# Side-chain replacements in a minibinder against a tail terminator

The target was a tail terminator protein from Bacillales, or possibly one domain of it.

Target sequence: MLTQHITDALASRLNSSFPGILLISREDAVPIPEPPYFQTELELAEFEPISQRRYAARFRFRIFYKPAAGQPVAGIMDEMLESLTELEVEGRPCRAAAVAWERPEREGAAAEEEYFSAEYVIQVSSDSAESVPKMQTLQQGGGLK

Starting binder, 73 residues: SSARAAERILRQYLSLLERRPGKPFSREQFAIFEAWFSAVAEGASPEERRRLTRLFRRLRRAYRRARREAENQ

Computed backbone of the complex, before any changes:
């Protein structure tokens, strides 16, 4: 439930900021559109206890951009820096803990796909929430990438 | 959910067509989206299916209009 809310907030912000660009998720079975389009991926969802009654939920997204023929990538990435600094999650502002344009470099390797990275942290009270199990630690997929 | 993702995509495309009607998807691309919509709607709850169907009917109408305008240029 919380994961879906932050995912929906990200999608809403991208749709609002870039209304001419379709948005699909890598996790959904959606036909690949003609460019331009964004493709999002939830890279990381972690839950860390802050205190006995509160925890921090950390979400990291990768946003891939397929440009229309002849359009540069850098302009969109710059606009994403500004656009993804803050989301609206269930009517409340949520500022990004980190945003970055990732351009992987590998010596002698094929170029890896560039993406924009955005990370958000939401604090939740465990006494009032039914969406997250009461645990000291909740791990998903082996941690950080 | 699949239905929620579909609703978002259909609303995006409808908005694109209403703002920039001169560049609709190719007929082939639209047919692919229509087949995908049909599959998602078939698996949706009755309420979700009604919303998706209504939205897709609006989208198809906007697409036909955009195709006609593009062919008249």
């Amino acid at each position: 439930m919380l994961t879906q809310h932050i995912t929906d907030a990200l999608a809403s912000r991208l749709n609002s900021s870039f209304p001419g660009i379709l948005l699909i998720s890598r996790e959904d079975a959606v036909p690949i559109p003609e460019p331009p389009y964004f493709q999002t991926e939830l890279e990381l969802a972690e839950f860390e206890p802050i205190s006995q009654r509160r925890y921090a939920a950390r979400f990291r997204f990768r946003i891939f951009y397929k440009p229309a023929a002849g359009q540069p990538v850098a302009g969109i990435m710059d606009e994403m820096l500004e656009s993804l600094t803050e989301l609206e999650v269930e009517g409340r502002p949520c500022r990004a803990a980190a945003v970055a344009w990732e351009r992987p470099e590998r010596e002698g390797a094929a170029a890896e796909e560039e993406y924009f990275s955005a990370e958000y942290v939401i604090q939740v009270s465990s006494d009032s929430a039914e969406s997250v199990p009461k645990m000291q630690t909740l791990q998903q997929g082996g941690g950080l990438k | 959910s699949s239905a929620r993702a579909a609703e978002r995509i259909l609303r995006q495309y409808l908005s694109l067509l209403e703002r920039r009607p001169g560049k609709p998807f190719s007929r082939e691309q639209f047919a692919i989206f229509e087949a995908w919509f049909s599959a998602v709607a078939e698996g949706a709850s009755p309420e979700e299916r009604r919303r998706l169907t209504r939205l897709f009917r609006r989208l198809r109408r906007a697409y036909r209009r955009a195709r006609r305008e593009a062919e008249n240029q």

The site comprised the target's helical residues Q4, D8 and N15, a strand from L22 to I24, and loops spanning P19 to I21 and D28 to E34. The binder faced it with two helices and their connecting loop. All structures and binding outcomes were computed, not measured.

## Trial 1: R8Q

Binder R8, in the first helix, only grazed target D8 and L23. After R8Q, the binder was predicted to bind more loosely than the starting design, which remained the running best. The variant could not be placed reliably. Arginine's positive charge may have mattered near the acidic D8 even without close contact.

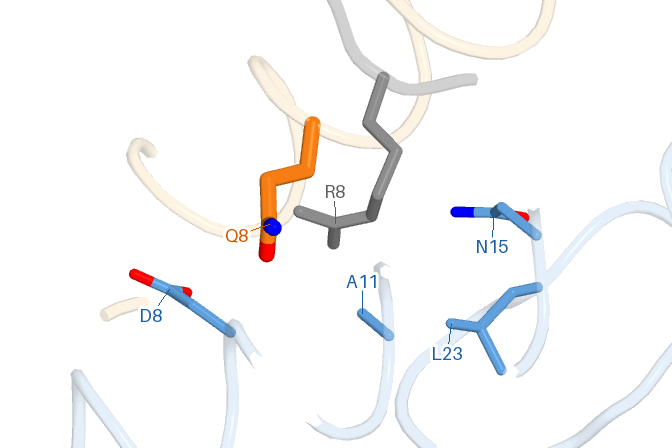
R8Q near target D8, N15 and L23, with the old side chain gray, the new one orange and target residues blue, as in every close-up. Only one of the repeated predictions is pictured each time, with dashes for its possible hydrogen bonds; the description keeps to bonds found in a majority of the models.

## Trial 2: A5V

Binder A5, also in the first helix, hardly reached target D28. Variant A5V showed a computed gain in affinity and became the running best. Valine packed against D28, its two extra methyl groups probably filling space that alanine had left empty.

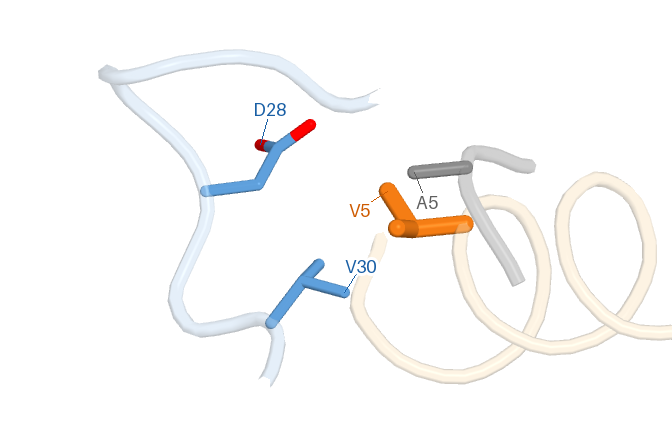
A5V beside target D28 and V30.

## Trial 3: Q12Y

Binder Q12, midway along the first helix, lay against target L22 and L23 and hydrogen-bonded to the L23 backbone. The predicted effect of Q12Y was a large drop in target engagement. No dependable pose emerged. A bulky ring probably could not reproduce the amide's bond to the strand.

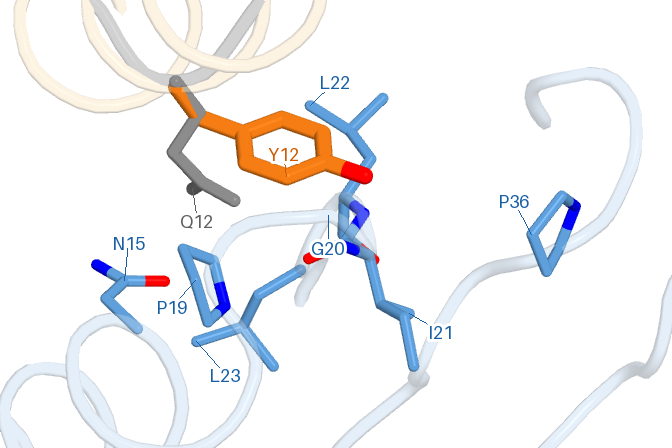
Q12Y overlaid on the earlier pose, near target N15, L22 and L23.

## Trial 4: R4D

Binder R4, near the start of the first helix, formed a salt bridge with target D8. With R4D applied, binding was expected to weaken. The variant's position was uncertain, plausibly because the charge reversal turned attraction to D8 into repulsion.

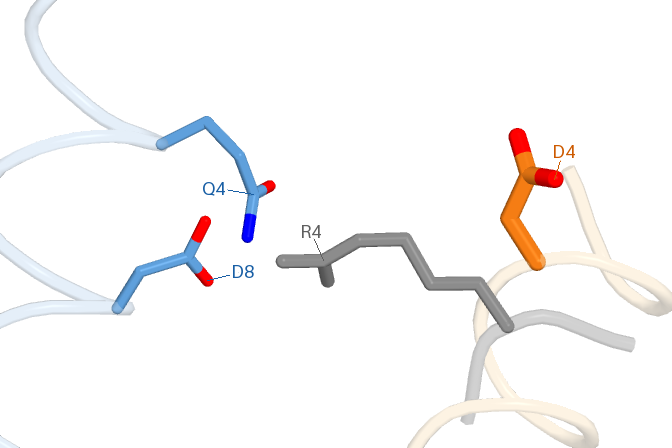
R4D with target Q4 and D8.

## Trial 5: L16V

Binder L16, late in the first helix, rested on target G20 and L22. The binder carrying L16V underperformed the running best in the prediction. Valine kept G20 but lost L22, apparently being too short to span both. Elsewhere, binder Q12 gained a hydrogen bond to target N15, while binder I9 lost touch with target V30.

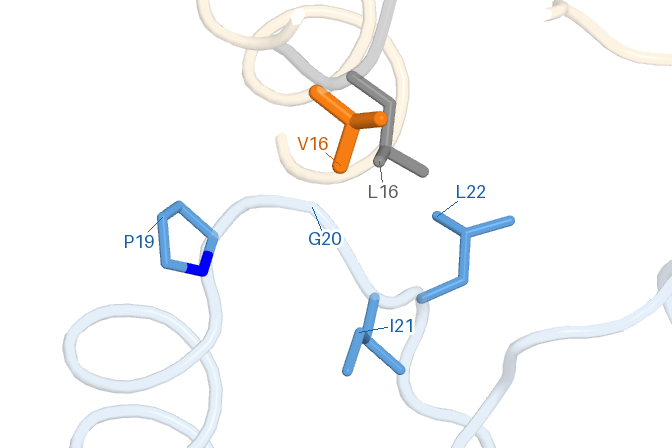
L16V near target G20 and L22.

## Trial 6: V5K

Binder V5 packed against target D28. After V5K, the binder was predicted to bind far more loosely, and it found no convincing pose. Although lysine might have paired with the aspartate, the position seemed to favor compact packing over a long, charged chain.

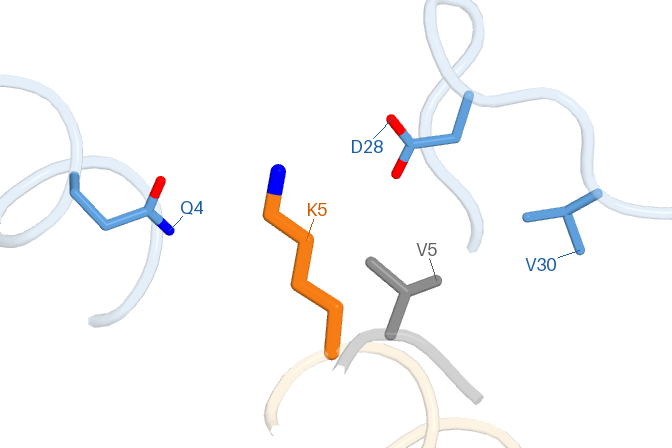
V5K near target Q4, D28 and V30.

## Trial 7: F33W

Binder F33, in the second helix, contacted target P31 and P33. Variant F33W gained predicted affinity and was carried forward. Tryptophan kept both prolines and also reached target L22. Proline rings stack well against aromatic faces, and the larger indole probably covered more of this nonpolar patch.

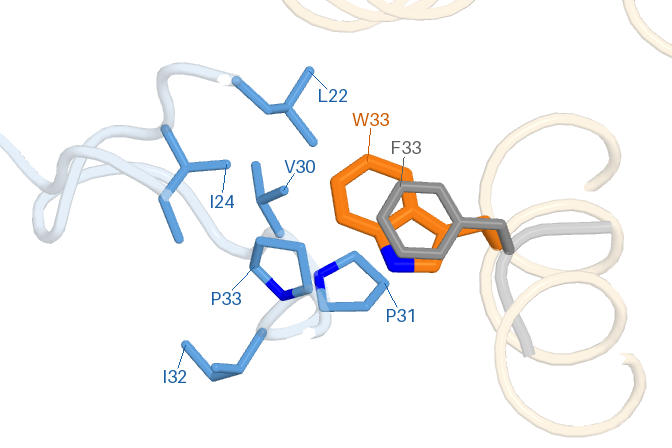
F33W among target L22, V30, P31 and P33.

## Trial 8: L16Q and S26H

Binder L16 sat on target G20, while S26, in the binder's loop, hydrogen-bonded to target E34 through both backbone and side chain. Together, L16Q and S26H reduced modelled engagement relative to the running best.

Glutamine stayed on G20 and bonded to its backbone. Histidine kept the backbone bond to E34 but traded the side-chain bond for packing. Binder Y13 gained contact with target L22, and binder F25 lost target P33. Losing either leucine's nonpolar surface or serine's hydroxyl could have been responsible.

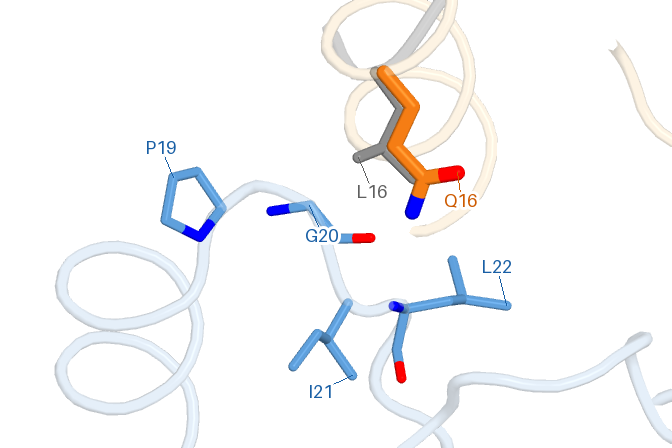
L16Q near target G20 and L22.

## Trial 9: Y13F and P21L

Binder Y13, in the first helix, brushed target L22, and P21, in the binder's loop, had no consistent partner. With Y13F and P21L applied, binding was expected to strengthen, and both entered the running best.

Phenylalanine packed on target L22, and leucine on target P19 and G20. Binder R4 also met target Q4, although binder F25 lost target P33 and E34, and binder W33 lost L22. The added nonpolar contacts probably helped, but neither replacement could be credited alone.

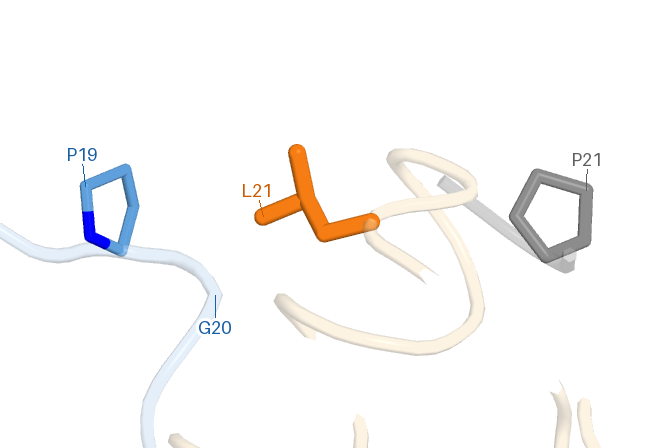
P21L beside target P19 and G20, with the old binder overlaid on the new pose.

## Trial 10: F25Q

Binder F25, in the loop, now made only marginal contact with target E34. The binder carrying F25Q was predicted to outperform the running best and succeeded it. Glutamine lay against target P33 and E34 and hydrogen-bonded to the E34 backbone, suggesting that a flexible polar chain suited this spot better than a ring.

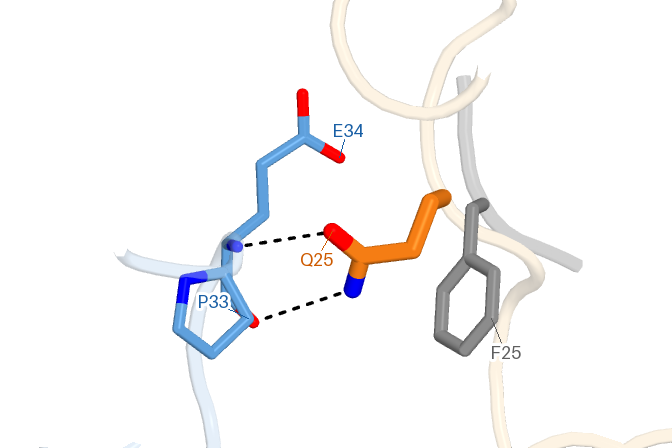
F25Q beside target P33 and E34.

## Trial 11: Q12S

Binder Q12 still packed on target L22 and L23 and bonded to the L23 backbone. After Q12S, the binder was predicted to bind more loosely. Serine only skimmed target N15 and L22, its hydroxyl presumably too short to reach the strand's backbone.

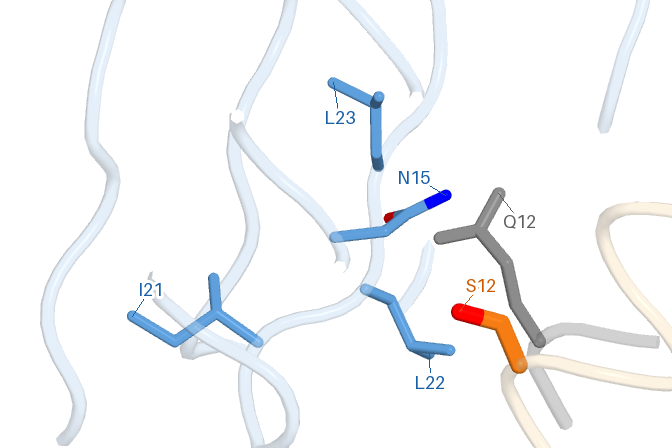
Q12S near target N15, L22 and L23.

## Trial 12: L16F

Binder L16 bridged target G20 and L22. Variant L16F showed a large loss in computed affinity. The pose shifted, leaving phenylalanine without a stable partner. The ring was probably too bulky for the original arrangement, just as valine had seemed too small.

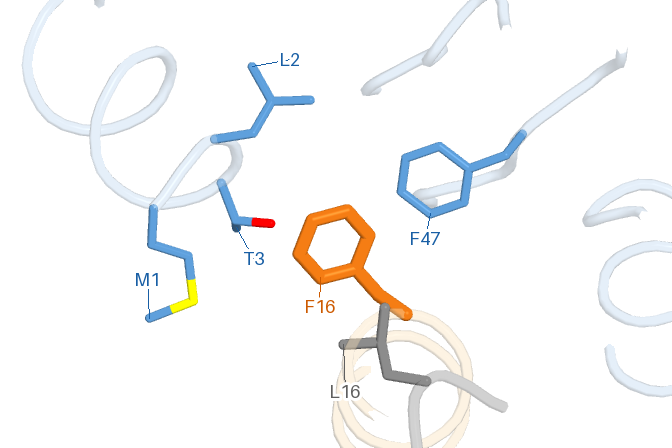
L16F with target M1, L2, T3 and F47, the old binder overlaid on the new pose.

## Trial 13: Q12E

Binder Q12 held its contacts with target L22 and L23, including the backbone bond. The predicted effect of Q12E was sharply reduced engagement, with no reliable placement. Glutamate has nearly glutamine's shape but is charged and lacks the amide's hydrogen-bond donor, so shape alone appeared insufficient.

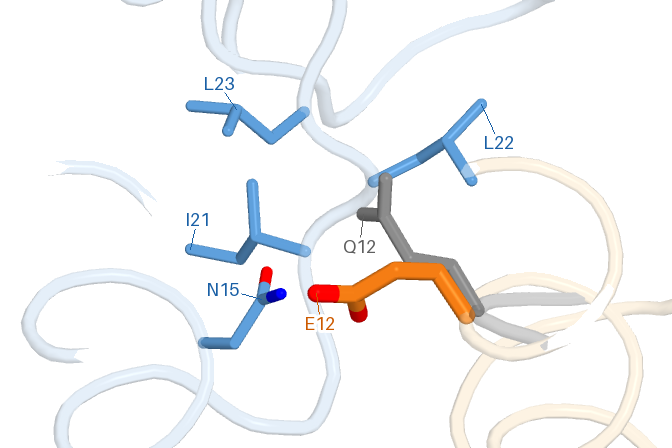
Q12E overlaid on the earlier pose, near target N15, L22 and L23.

## Trial 14: L21T

Binder L21 covered target P19 and G20. With L21T applied, binding was expected to stay about the same, and leucine was retained. Threonine packed on P19 and hydrogen-bonded to its backbone. That bond may have offset the lost contacts: G20 at this position and, elsewhere, binder Q12 with target L22 and binder W33 with target V30.

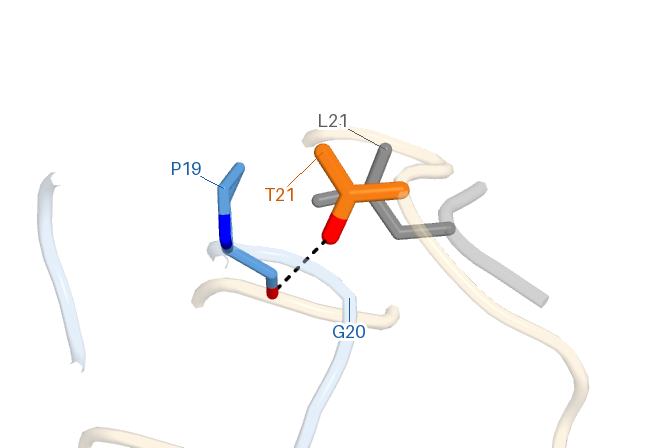
L21T beside target P19 and G20.

## Trial 15: R8I and Q12Y

Binder R8 now formed a salt bridge with target D8, while binder Q12 packed on target L22 and L23 and bonded to the latter's backbone. The binder carrying R8I and Q12Y fell far below the running best in predicted binding. It had no trustworthy pose. Q12Y alone had caused a large loss earlier, so the cost of removing the salt bridge remained unclear.

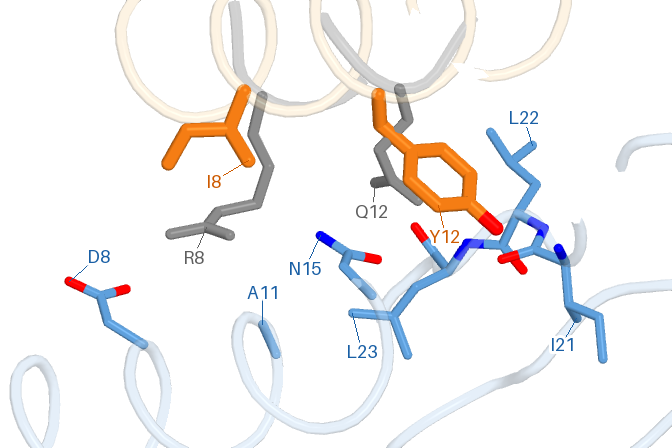
R8I and Q12Y overlaid on the earlier pose, near target D8, N15 and L23.

## Trial 16: L21F

Binder L21 lay against target P19 and G20. After L21F, the binder was predicted to bind much more loosely. Its placement was too uncertain for contacts to explain why, though a rigid ring may have fitted poorly against this loop.

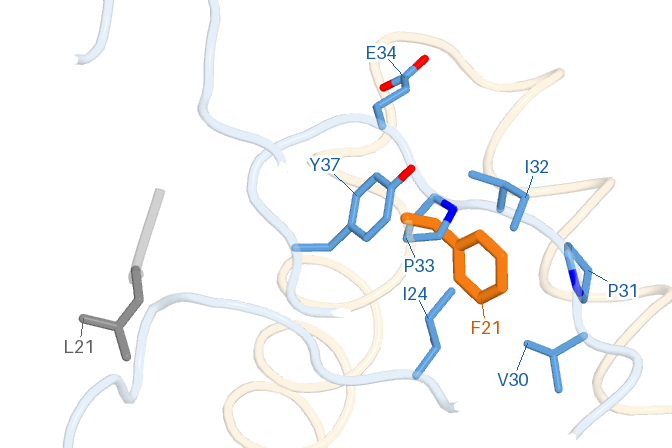
L21F overlaid on the earlier pose, with target I24, V30, P31, P33 and E34.

## Trial 17: Q25D

Binder Q25 packed on target P33 and E34 and bonded to the E34 backbone. Variant Q25D showed essentially no change in computed affinity, and glutamine stayed. Aspartate still touched E34, but lost P33 and the bond and brought like charges together. Binder W33 also lost target V30. A new salt bridge between binder R8 and target D28 may have compensated.

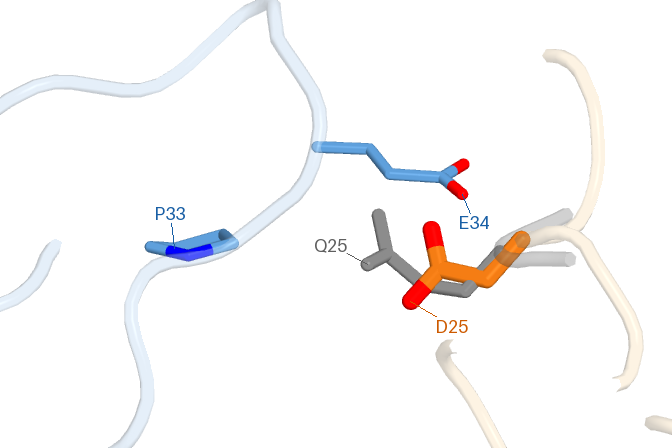
Q25D beside target P33 and E34.

## Trial 18: L21I

Binder L21 again started from its contacts with target P19 and G20. The modelled effect of L21I was weaker engagement. Isoleucine scarcely touched G20. Branching nearer the backbone probably cost it leucine's reach, and unlike the similarly branched threonine, it had no hydroxyl to compensate.

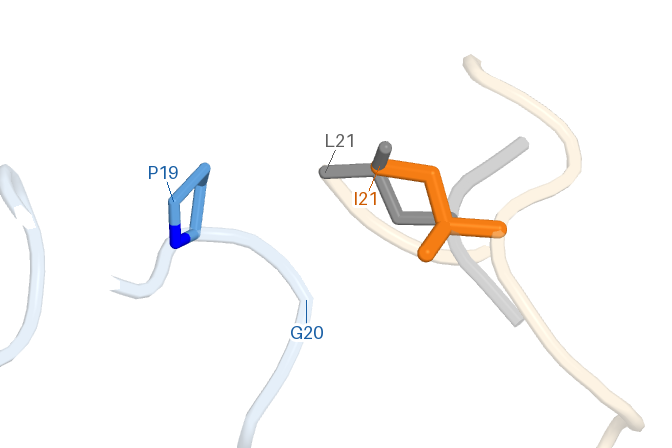
L21I near target P19 and G20.

## Trial 19: L21V and Q29L

Binder L21 contacted target P19 and G20, while binder Q29, in the second helix, bonded to the backbone of target I32 and packed on target E34. With L21V and Q29L applied, binding was expected to weaken greatly. Valine kept only G20, and the new leucine packed on target P33 and E34 without the hydrogen bond. Either loss could have contributed.

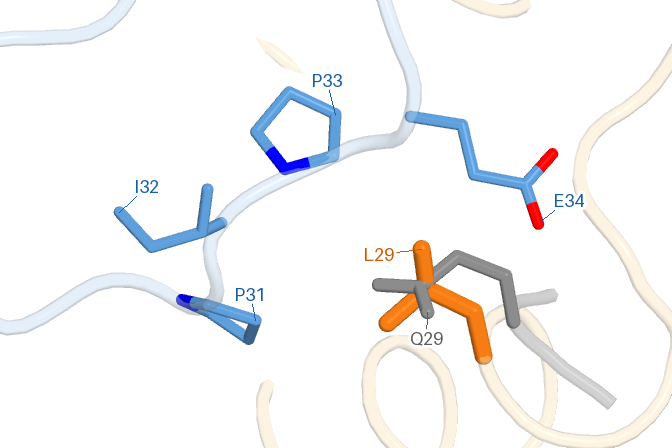
Q29L near target I32, P33 and E34.

## The resulting design

The overall best came from trial 10 and carried A5V, Y13F, P21L, F25Q and F33W. It was predicted to bind far better than the starting design, through a confidently modelled interface.

Final sequence: SSARVAERILRQFLSLLERRLGKPQSREQFAIWEAWFSAVAEGASPEERRRLTRLFRRLRRAYRRARREAENQ

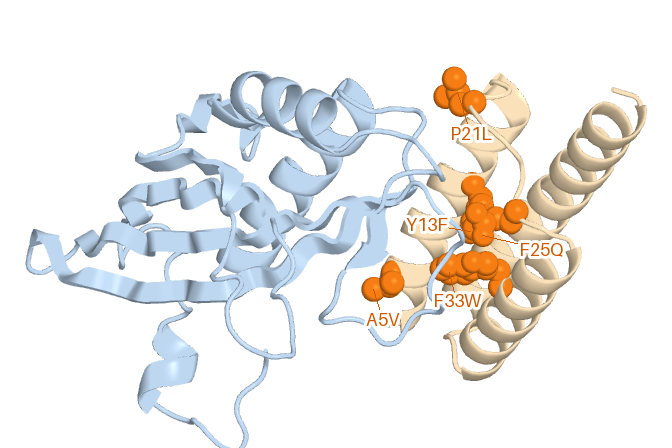
The final complex, with the target pale blue, the binder pale orange and side chains differing from the start as orange spheres.

## What the target wanted from a binder

The predictions favored a nonpolar center. Binder F13 and L16 covered target L22, while I9, I32, W33 and W36 covered target V30, P31 and P33 between them. Tryptophan surpassed phenylalanine at binder position 33, and leucine surpassed both valine and phenylalanine at 16. Compact valine suited position 5, against target D28. At 21, leucine or threonine served against target P19, whereas isoleucine and phenylalanine did not.

Hydrogen bonds to the target's backbone accompanied this packing. Binder Q12, bonded to target L23, tolerated none of the replacements tried. Binder Q25 and S26 engaged target E34, although aspartate did about as well at 25. Binder Q29 bonded to target I32 and W36 to target A29, but these two, like S26, were never tested alone.

Near target D8, the predictions favored arginine at binder positions 4 and 8. They argued against removing those charges, placing lysine at 5, putting an acid at 4 or 12, or introducing the aromatic rings tried at 12, 16 and 21.